Designing a minibinder against a DUF2071 domain-containing protein from Halobacteriales

Target sequence: MFSVRPLTVVLADVCFCHWPVDADALSRSIPDWLTVETADGDAWVTAVAHTISGVSSFGVDLTGPVAAVTVRTYVRGPDGHRGVRFLAVYADDALTATVTEPALRLPYREGRLGRRTDDGEYRTRRTLDVDGRCVLDVRYTPGDGETTTAPPDSLAAFLVERHRYFTTGGFGTHLVGSVGHDPWPLGTVDADVSGTLLPTLGLPDPAGSPLVHYSPGTELGLSPPRPLWLD

Starting binder: MSDDRDRDRKERLYIIEWIFRLALALWGKKADDDPELSERLEELAEKYMRFLESFERGDDDDDLEEFQEEFIESYRRFLRAFKR

Predicted structure:
Amino acid sequence: MFSVRPLTVVLADVCFCHWPVDADALSRSIPDWLTVETADGDAWVTAVAHTISGVSSFGVDLTGPVAAVTVRTYVRGPDGHRGVRFLAVYADDALTATVTEPALRLPYREGRLGRRTDDGEYRTRRTLDVDGRCVLDVRYTPGDGETTTAPPDSLAAFLVERHRYFTTGGFGTHLVGSVGHDPWPLGTVDADVSGTLLPTLGLPDPAGSPLVHYSPGTELGLSPPRPLWLD
Amino acid sequence: MSDDRDRDRKERLYIIEWIFRLALALWGKKADDDPELSERLEELAEKYMRFLESFERGDDDDDLEEFQEEFIESYRRFLRAFKR
């Protein structure tokens, strides 16, 4: 019932990096009121490396552009609905930090983000440094073709078409927020992803190589997180 | 019918309160060296209190919506002062 979305966030140049992980191991990082979802036999952790082109509220532009990395996993709430649980949000911007933690109740973390032309065979390089160490290094070249949307019931749809986030409020309450967006326009991408992000966050080591999706971007409408019992 | 009206009213209150909490958080980041921003926050707090008073006395939807719109416009003025 969230018909009003006071925050609009425009994302651009979005690189989704997905690692399969052991679901039982991941569940130790997830509150017990949420259930880890699996696809193709694994749980998944995604790092979304992107540019926030702008944030606005009720028609007033607040900030942009800034680089960001969000880290999330895929869960089902006690209401039976699918969503994400954010595990970390990195952004090198005071306004974004203010919105992330106090307003949206998301786990802001300190990090230094970089975006530049790649010196090697790729077009773009994005980095995340935590405590002076590069923990995520994404090098990529989006393909020249037209974008498409993920097929229904595909792994890609499972990973990118999420419209709820579950978080914990200041009094330990169970909160749900909504993320409105059109289906992601997805393009092909050649990418090389490296780093120690998952162990840096105390998450299980990947069970395999990362799967990567690319989007030129979309607009997100964010609702305030609300207690689940208000429904 | 009464349950739908109560749910809509509670949702309005939740969103208005959330917006006010966001404004307080933004103000806290700018520190006390910005008197214009502090004045806009005081105006916003007054409009928030007027909305709460309307909500608590059970005003009809037209009156409650008017206070809501005044609050949102005050919030826009606060944001414009914040971003300068």

All structures and outcomes here come from computation, with no affinity ever measured.

1. What does L79Q do to the binder's third helix, where L79 rests against target S57, V60 and L62? It is predicted to be severely damaging. The model cannot place this mutant reliably, perhaps because a polar amide is poor company for valine and leucine. The starting design remains the incumbent, the best so far.

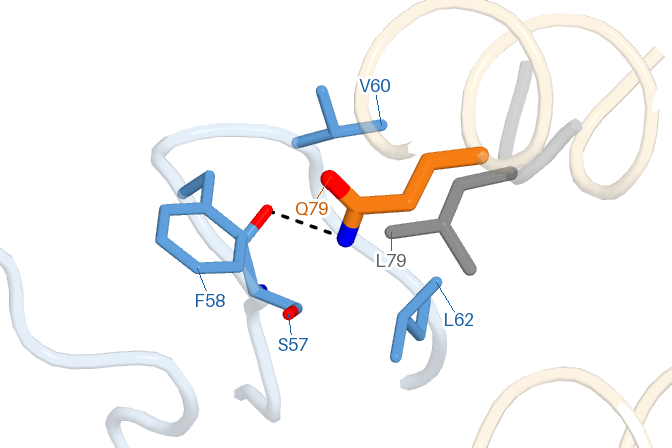
L79Q is shown near target S57, F58, V60 and L62, with the old side chain gray, the new one orange and target residues blue. These views use one predicted model apiece and draw its polar contacts as dashes; the text counts only contacts that most of the models share.

2. How does Y75S fare, given that binder Y75 hydrogen-bonds to target S57 and lies against S57 and F58? Predicted affinity is far lower, and no dependable pose emerges. Serine keeps a hydroxyl, but probably lacks the reach and surface of the ring.

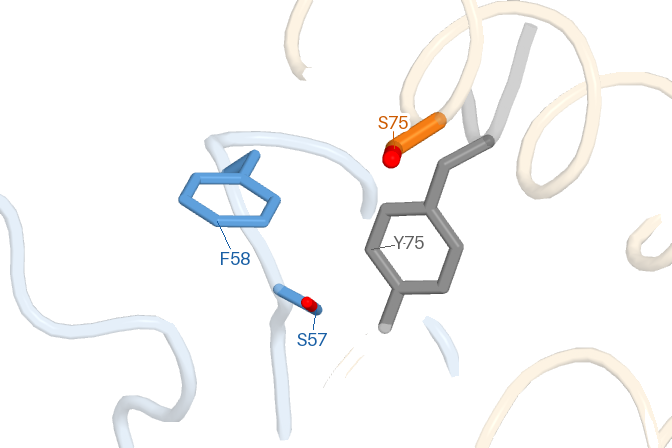
Y75S is shown with target S57 and F58.

3. What about K10R/W18F? Binder K10 has no lasting target contact, while W18, on the first helix, nestles among target P6, L7, A103, L104 and P224 and hydrogen-bonds to the A103 backbone. The mutant is less likely to bind, by the model. Binder R10 gains a hydrogen bond to the target's L230 backbone, and F18 keeps tryptophan's neighbors. Phenylalanine has no ring NH, however, and the lost bond to A103 may explain the decline.

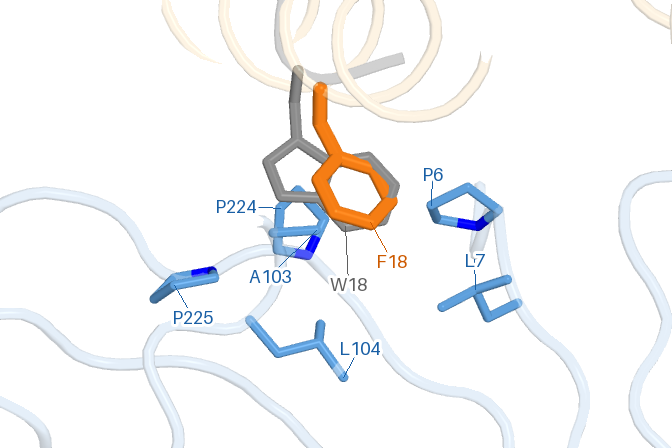
W18F is shown with target P6, L7, A103, L104 and P224.

4. And if the pair is E11A/W18F, where binder E11 only grazes target M1, F2 and R226? This is predicted to diminish binding sharply. Binder A11 makes no steady contact, F18 again lacks the hydrogen bond, and Y14 loses both its packing and its backbone hydrogen bond with target P225. Losing two neighboring anchors could account for the drop, though neither edit is tested alone.

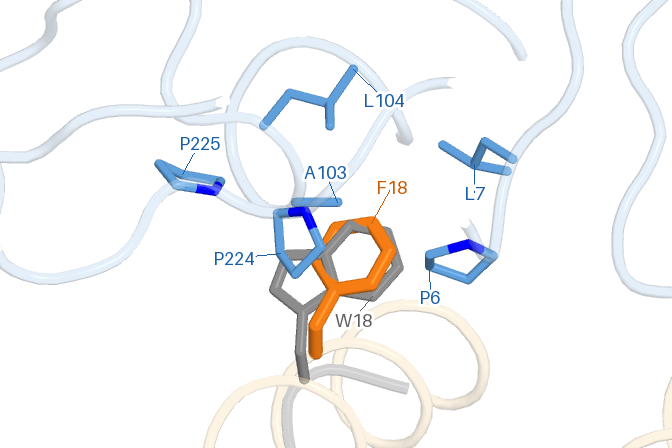
W18F is shown with target P6, L7, A103, P224 and P225.

5. Where does R21L/F82H lead, when binder R21 has no steady partner and F82 leans on target L95? It is predicted to be damaging. Neither new side chain holds a target contact. The more polar histidine may suit L95 poorly, but R21L could share the blame.

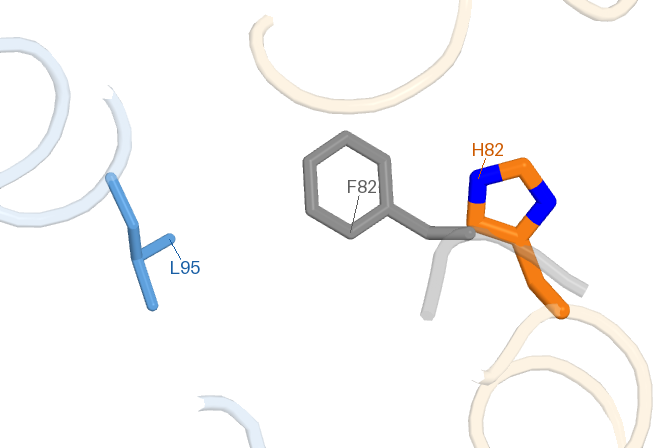
F82H is shown with target L95.

6. What follows from W18I/A25H, which replaces the binder's tryptophan beside target A103 and an alanine that brushes target T98 and P102? By the model, this mutant is much less likely to bind, and its pose is uncertain. Isoleucine offers neither the broad ring nor its hydrogen bond, a plausible cause, although histidine might also crowd the target.

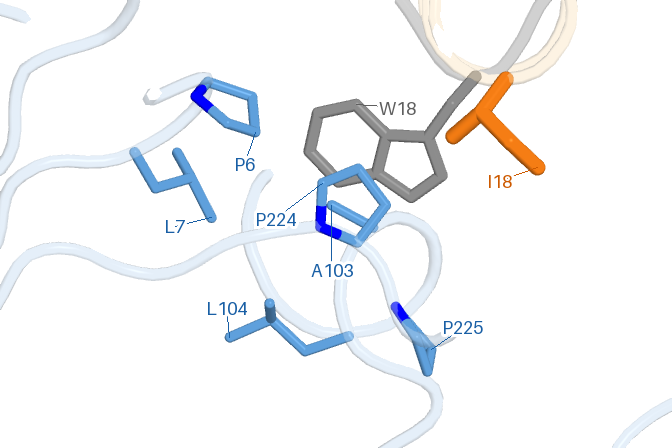
W18I is shown with target P6, L7, A103, L104 and P224.

7. How does R7E/Y75W compare, with binder R7 lacking a steady contact and Y75 engaging target S57 and F58? It is predicted to boost binding, and becomes the incumbent. Binder W75 keeps the hydrogen bond and both neighbors, I72 gains target F2, and E7 still has no partner. The larger ring may cover F58 better, but the credit cannot be divided between the edits.

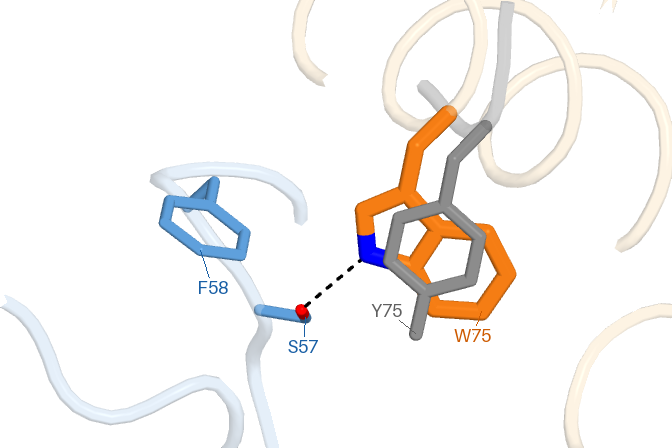
Y75W is shown with target S57 and F58.

8. What happens with E11I/L79R? In the incumbent, E11 forms a salt bridge with target R226, and L79 touches target V60 and L62. Predicted affinity falls steeply, and the model settles on no trustworthy pose. One edit removes a charge pair and the other brings charge to a greasy patch, so either could be responsible.

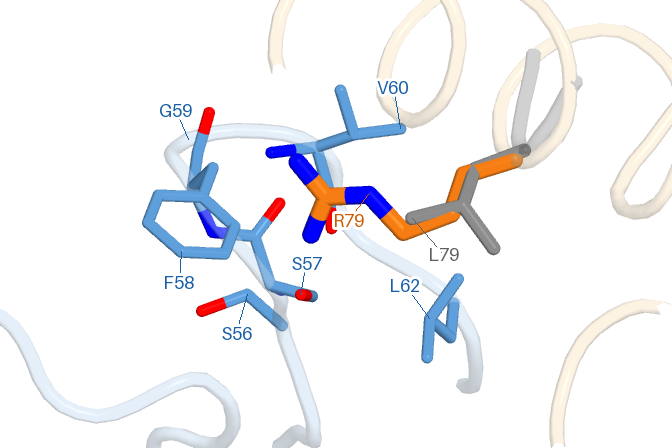
L79R, laid onto the earlier design's pose, is shown with target S57, F58, V60 and L62.

9. Does I72M matter, where binder I72 sits against target F2 and F58? The edit is predicted to be highly damaging. Binder M72 keeps only F58, Q68 also loses F2, and R76 loses its hydrogen bond to the F58 backbone. A stiff, branched isoleucine may support this region better than flexible methionine.

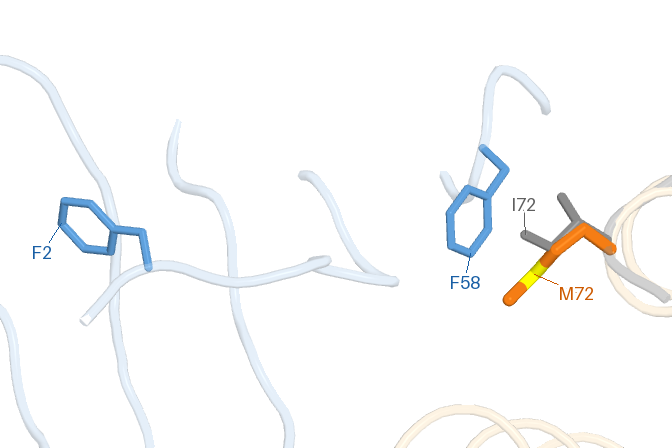
I72M is shown with target F2 and F58.

10. What comes of I15Y/K29L, given that binder I15 touches target F2 and binder K29 touches target T98? Predicted affinity is lower. Both new residues reach further: Y15 meets target F2, V4, P6 and F58, and L29 meets A94, L95 and T98. Yet binder I19 loses F58, I72 loses F2, and K83 loses its hydrogen bond to the target's D61 backbone. The new contacts seem to come at the expense of established ones.

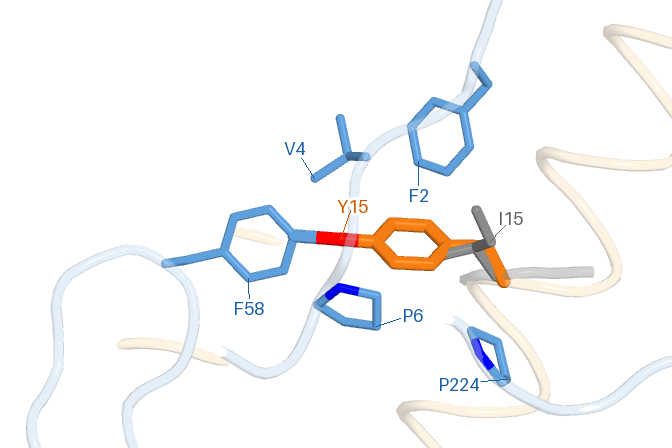
I15Y is shown with target F2, V4, P6 and F58.

11. What does I15Y do alone, replacing that same isoleucine beside target F2? It too is predicted to diminish binding. Tyrosine reaches the same target residues, and binder I72 again loses F2. So this edit is costly without K29L, possibly because the bulky ring disturbs the packing around it.

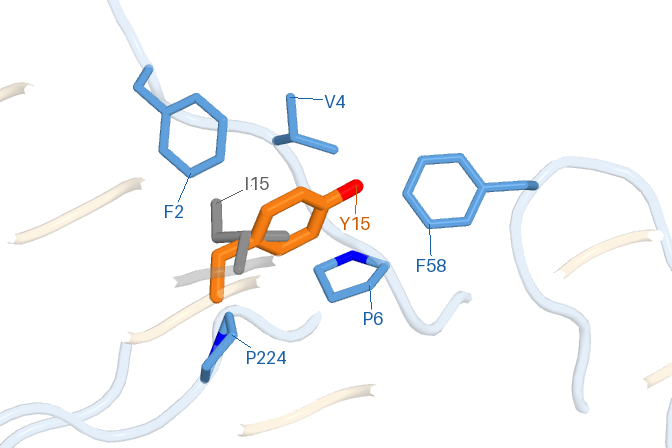
I15Y is shown alone with target F2, V4, P6 and F58.

12. How is L79Y received at the binder's contact with target V60 and L62? The mutant is far less likely to bind, by the model. Tyrosine hydrogen-bonds to the target's L62 backbone and touches L62 and V99, but gives up V60. Binder R80 also loses V60, and R76 loses its packing on F58. The longer side chain probably unsettles the helix's fit along this strand.

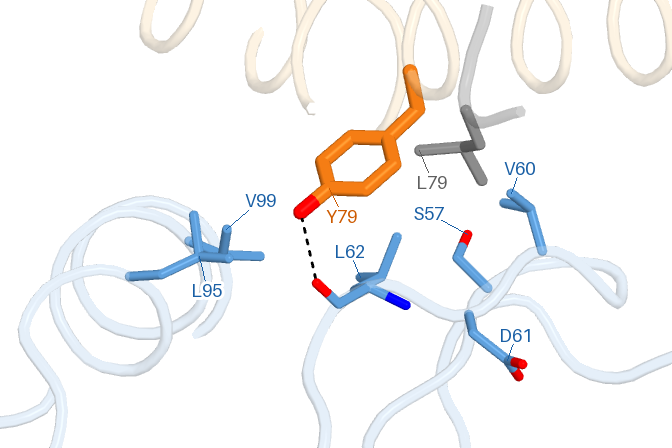
L79Y is shown with target V60, L62 and V99.

13. What is the effect of R12Q, where binder R12 lies against target F2? It is predicted to be tolerated, with about the same affinity, and the incumbent stays. Glutamine still touches F2, suggesting that this contact needs no positive charge.

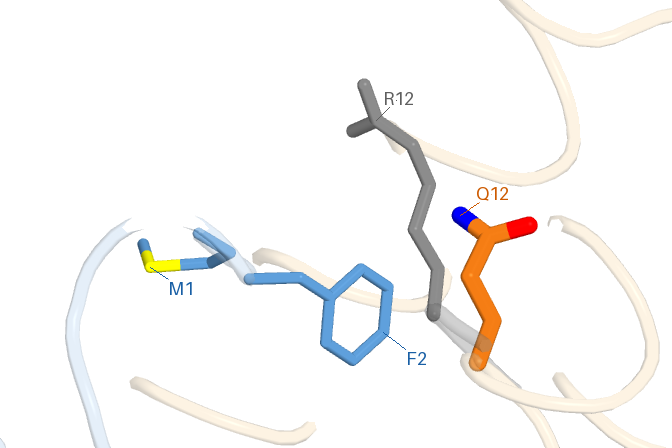
R12Q is shown with target M1 and F2.

14. What does A25L change, when binder A25 scarcely reaches target T98? It is predicted to be advantageous, and this mutant is the new incumbent. Leucine settles against target P102, and binder F82 regains target L95. The longer nonpolar side chain likely fills space along the target's helix that alanine leaves open.

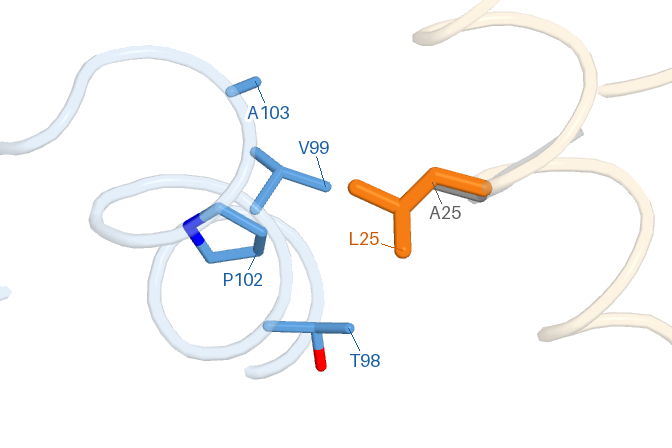
A25L is shown with target T98, V99, P102 and A103.

15. And L22I, where binder L22 makes only glancing contact with target V99 and A103? Predicted affinity is essentially unchanged, so the edit is not kept. Isoleucine packs against A103 and binder W18 gains target L104 and S223, while binder Y14 loses P227 and F82 loses L95. The gains and losses may simply cancel.

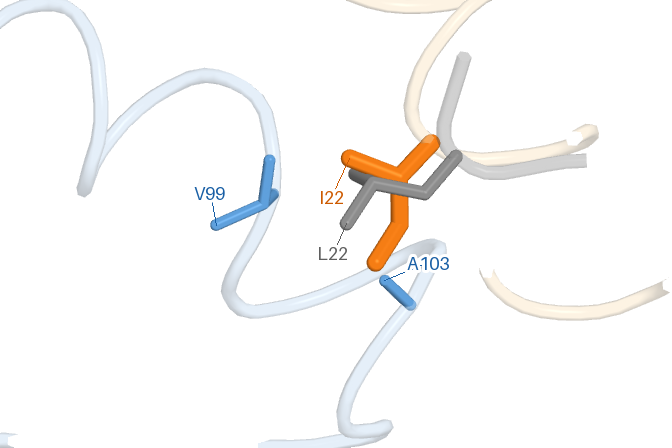
L22I is shown with target V99 and A103.

16. How does L79F behave in place of the binder leucine against target V60 and L62? It is predicted to diminish binding greatly. Phenylalanine keeps both neighbors and adds target D61, so the contacts alone do not explain this. Since glutamine and tyrosine also fare badly, the site seems to need leucine's size and shape as well as its nonpolar character.

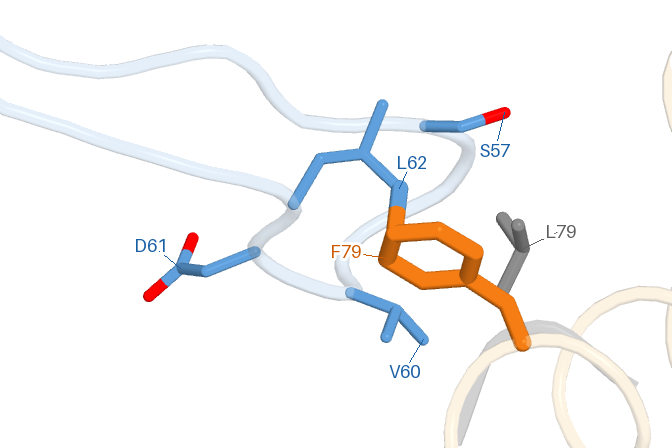
L79F is shown with target V60, D61 and L62.

17. What becomes of the binder with W75S, where W75 hydrogen-bonds to target S57 and covers S57 and F58? Predicted affinity is much lower. Serine still touches F58 but loses S57 entirely, and binder R76 stops packing on F58. Together with Y75S, this suggests a need for a large ring that can also form a hydrogen bond.

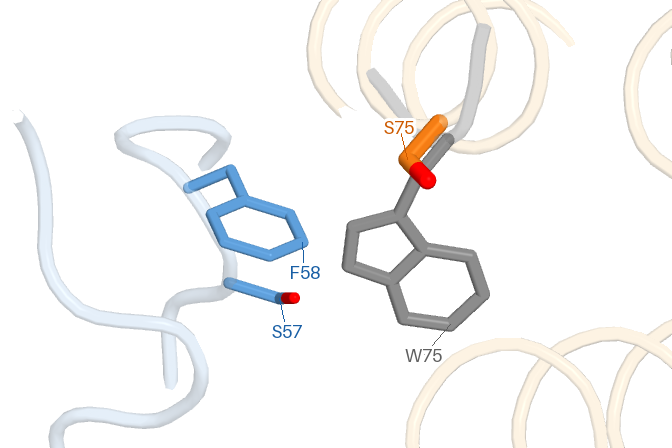
W75S is shown with target S57 and F58.

18. What results from I19G/Q68E, given that binder I19 contacts target P6 and F58, and Q68 contacts target F2? The pair is predicted to be strongly damaging. Binder G19 holds no contact, E68 shifts to target V4, and W75 loses its hydrogen bond to S57. Glycine could leave a cavity and weaken the helix, though the added charge may also contribute.

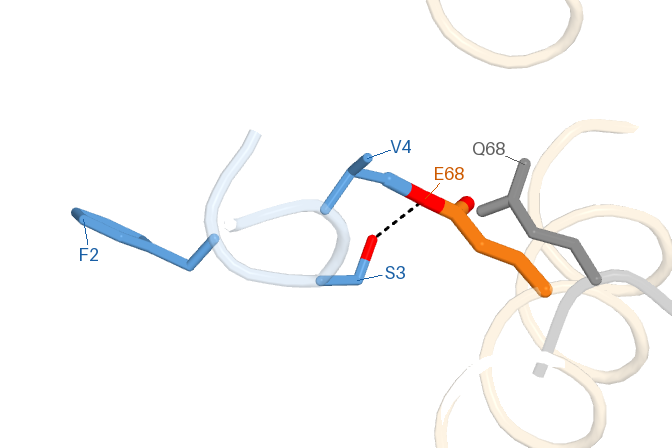
Q68E is shown with target F2, S3 and V4.

The best design overall carries R7E/A25L/Y75W. Its modelled interface is confident, and it is predicted to bind far better than the start.

Final binder: MSDDRDEDRKERLYIIEWIFRLALLLWGKKADDDPELSERLEELAEKYMRFLESFERGDDDDDLEEFQEEFIESWRRFLRAFKR

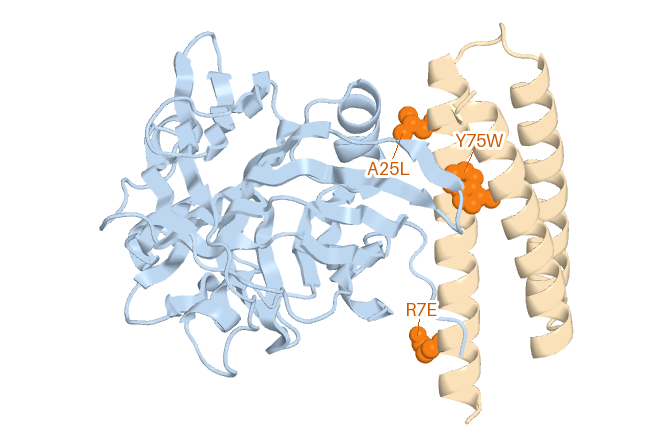
The final complex is shown with the target pale blue, the binder pale orange and the side chains that differ from the start as orange spheres.

What, then, does this target want? The predictions favor a largely nonpolar face on the binder's first and third helices, secured by hydrogen bonds. On the first, they favor tryptophan at 18, bonded to the target's A103 backbone, and leucine at 25 against target P102. Binder Y14 on target P225 and I19 on P6 and F58 look worth keeping, though the evidence for these and for W18 comes from paired edits.

On the third helix, the predictions favor isoleucine at 72, tryptophan or tyrosine at 75 against target S57 and F58, and leucine at 79 against target V60 and L62. Binder R76 and K83 add hydrogen bonds to the target backbone, and F82 covers target L95. Binder positions 12 and 22 accept the modest changes tried. The predictions argue against tyrosine at 15, methionine at 72, serine at 75, and polar or aromatic residues at 79, even where a replacement touches more of the target.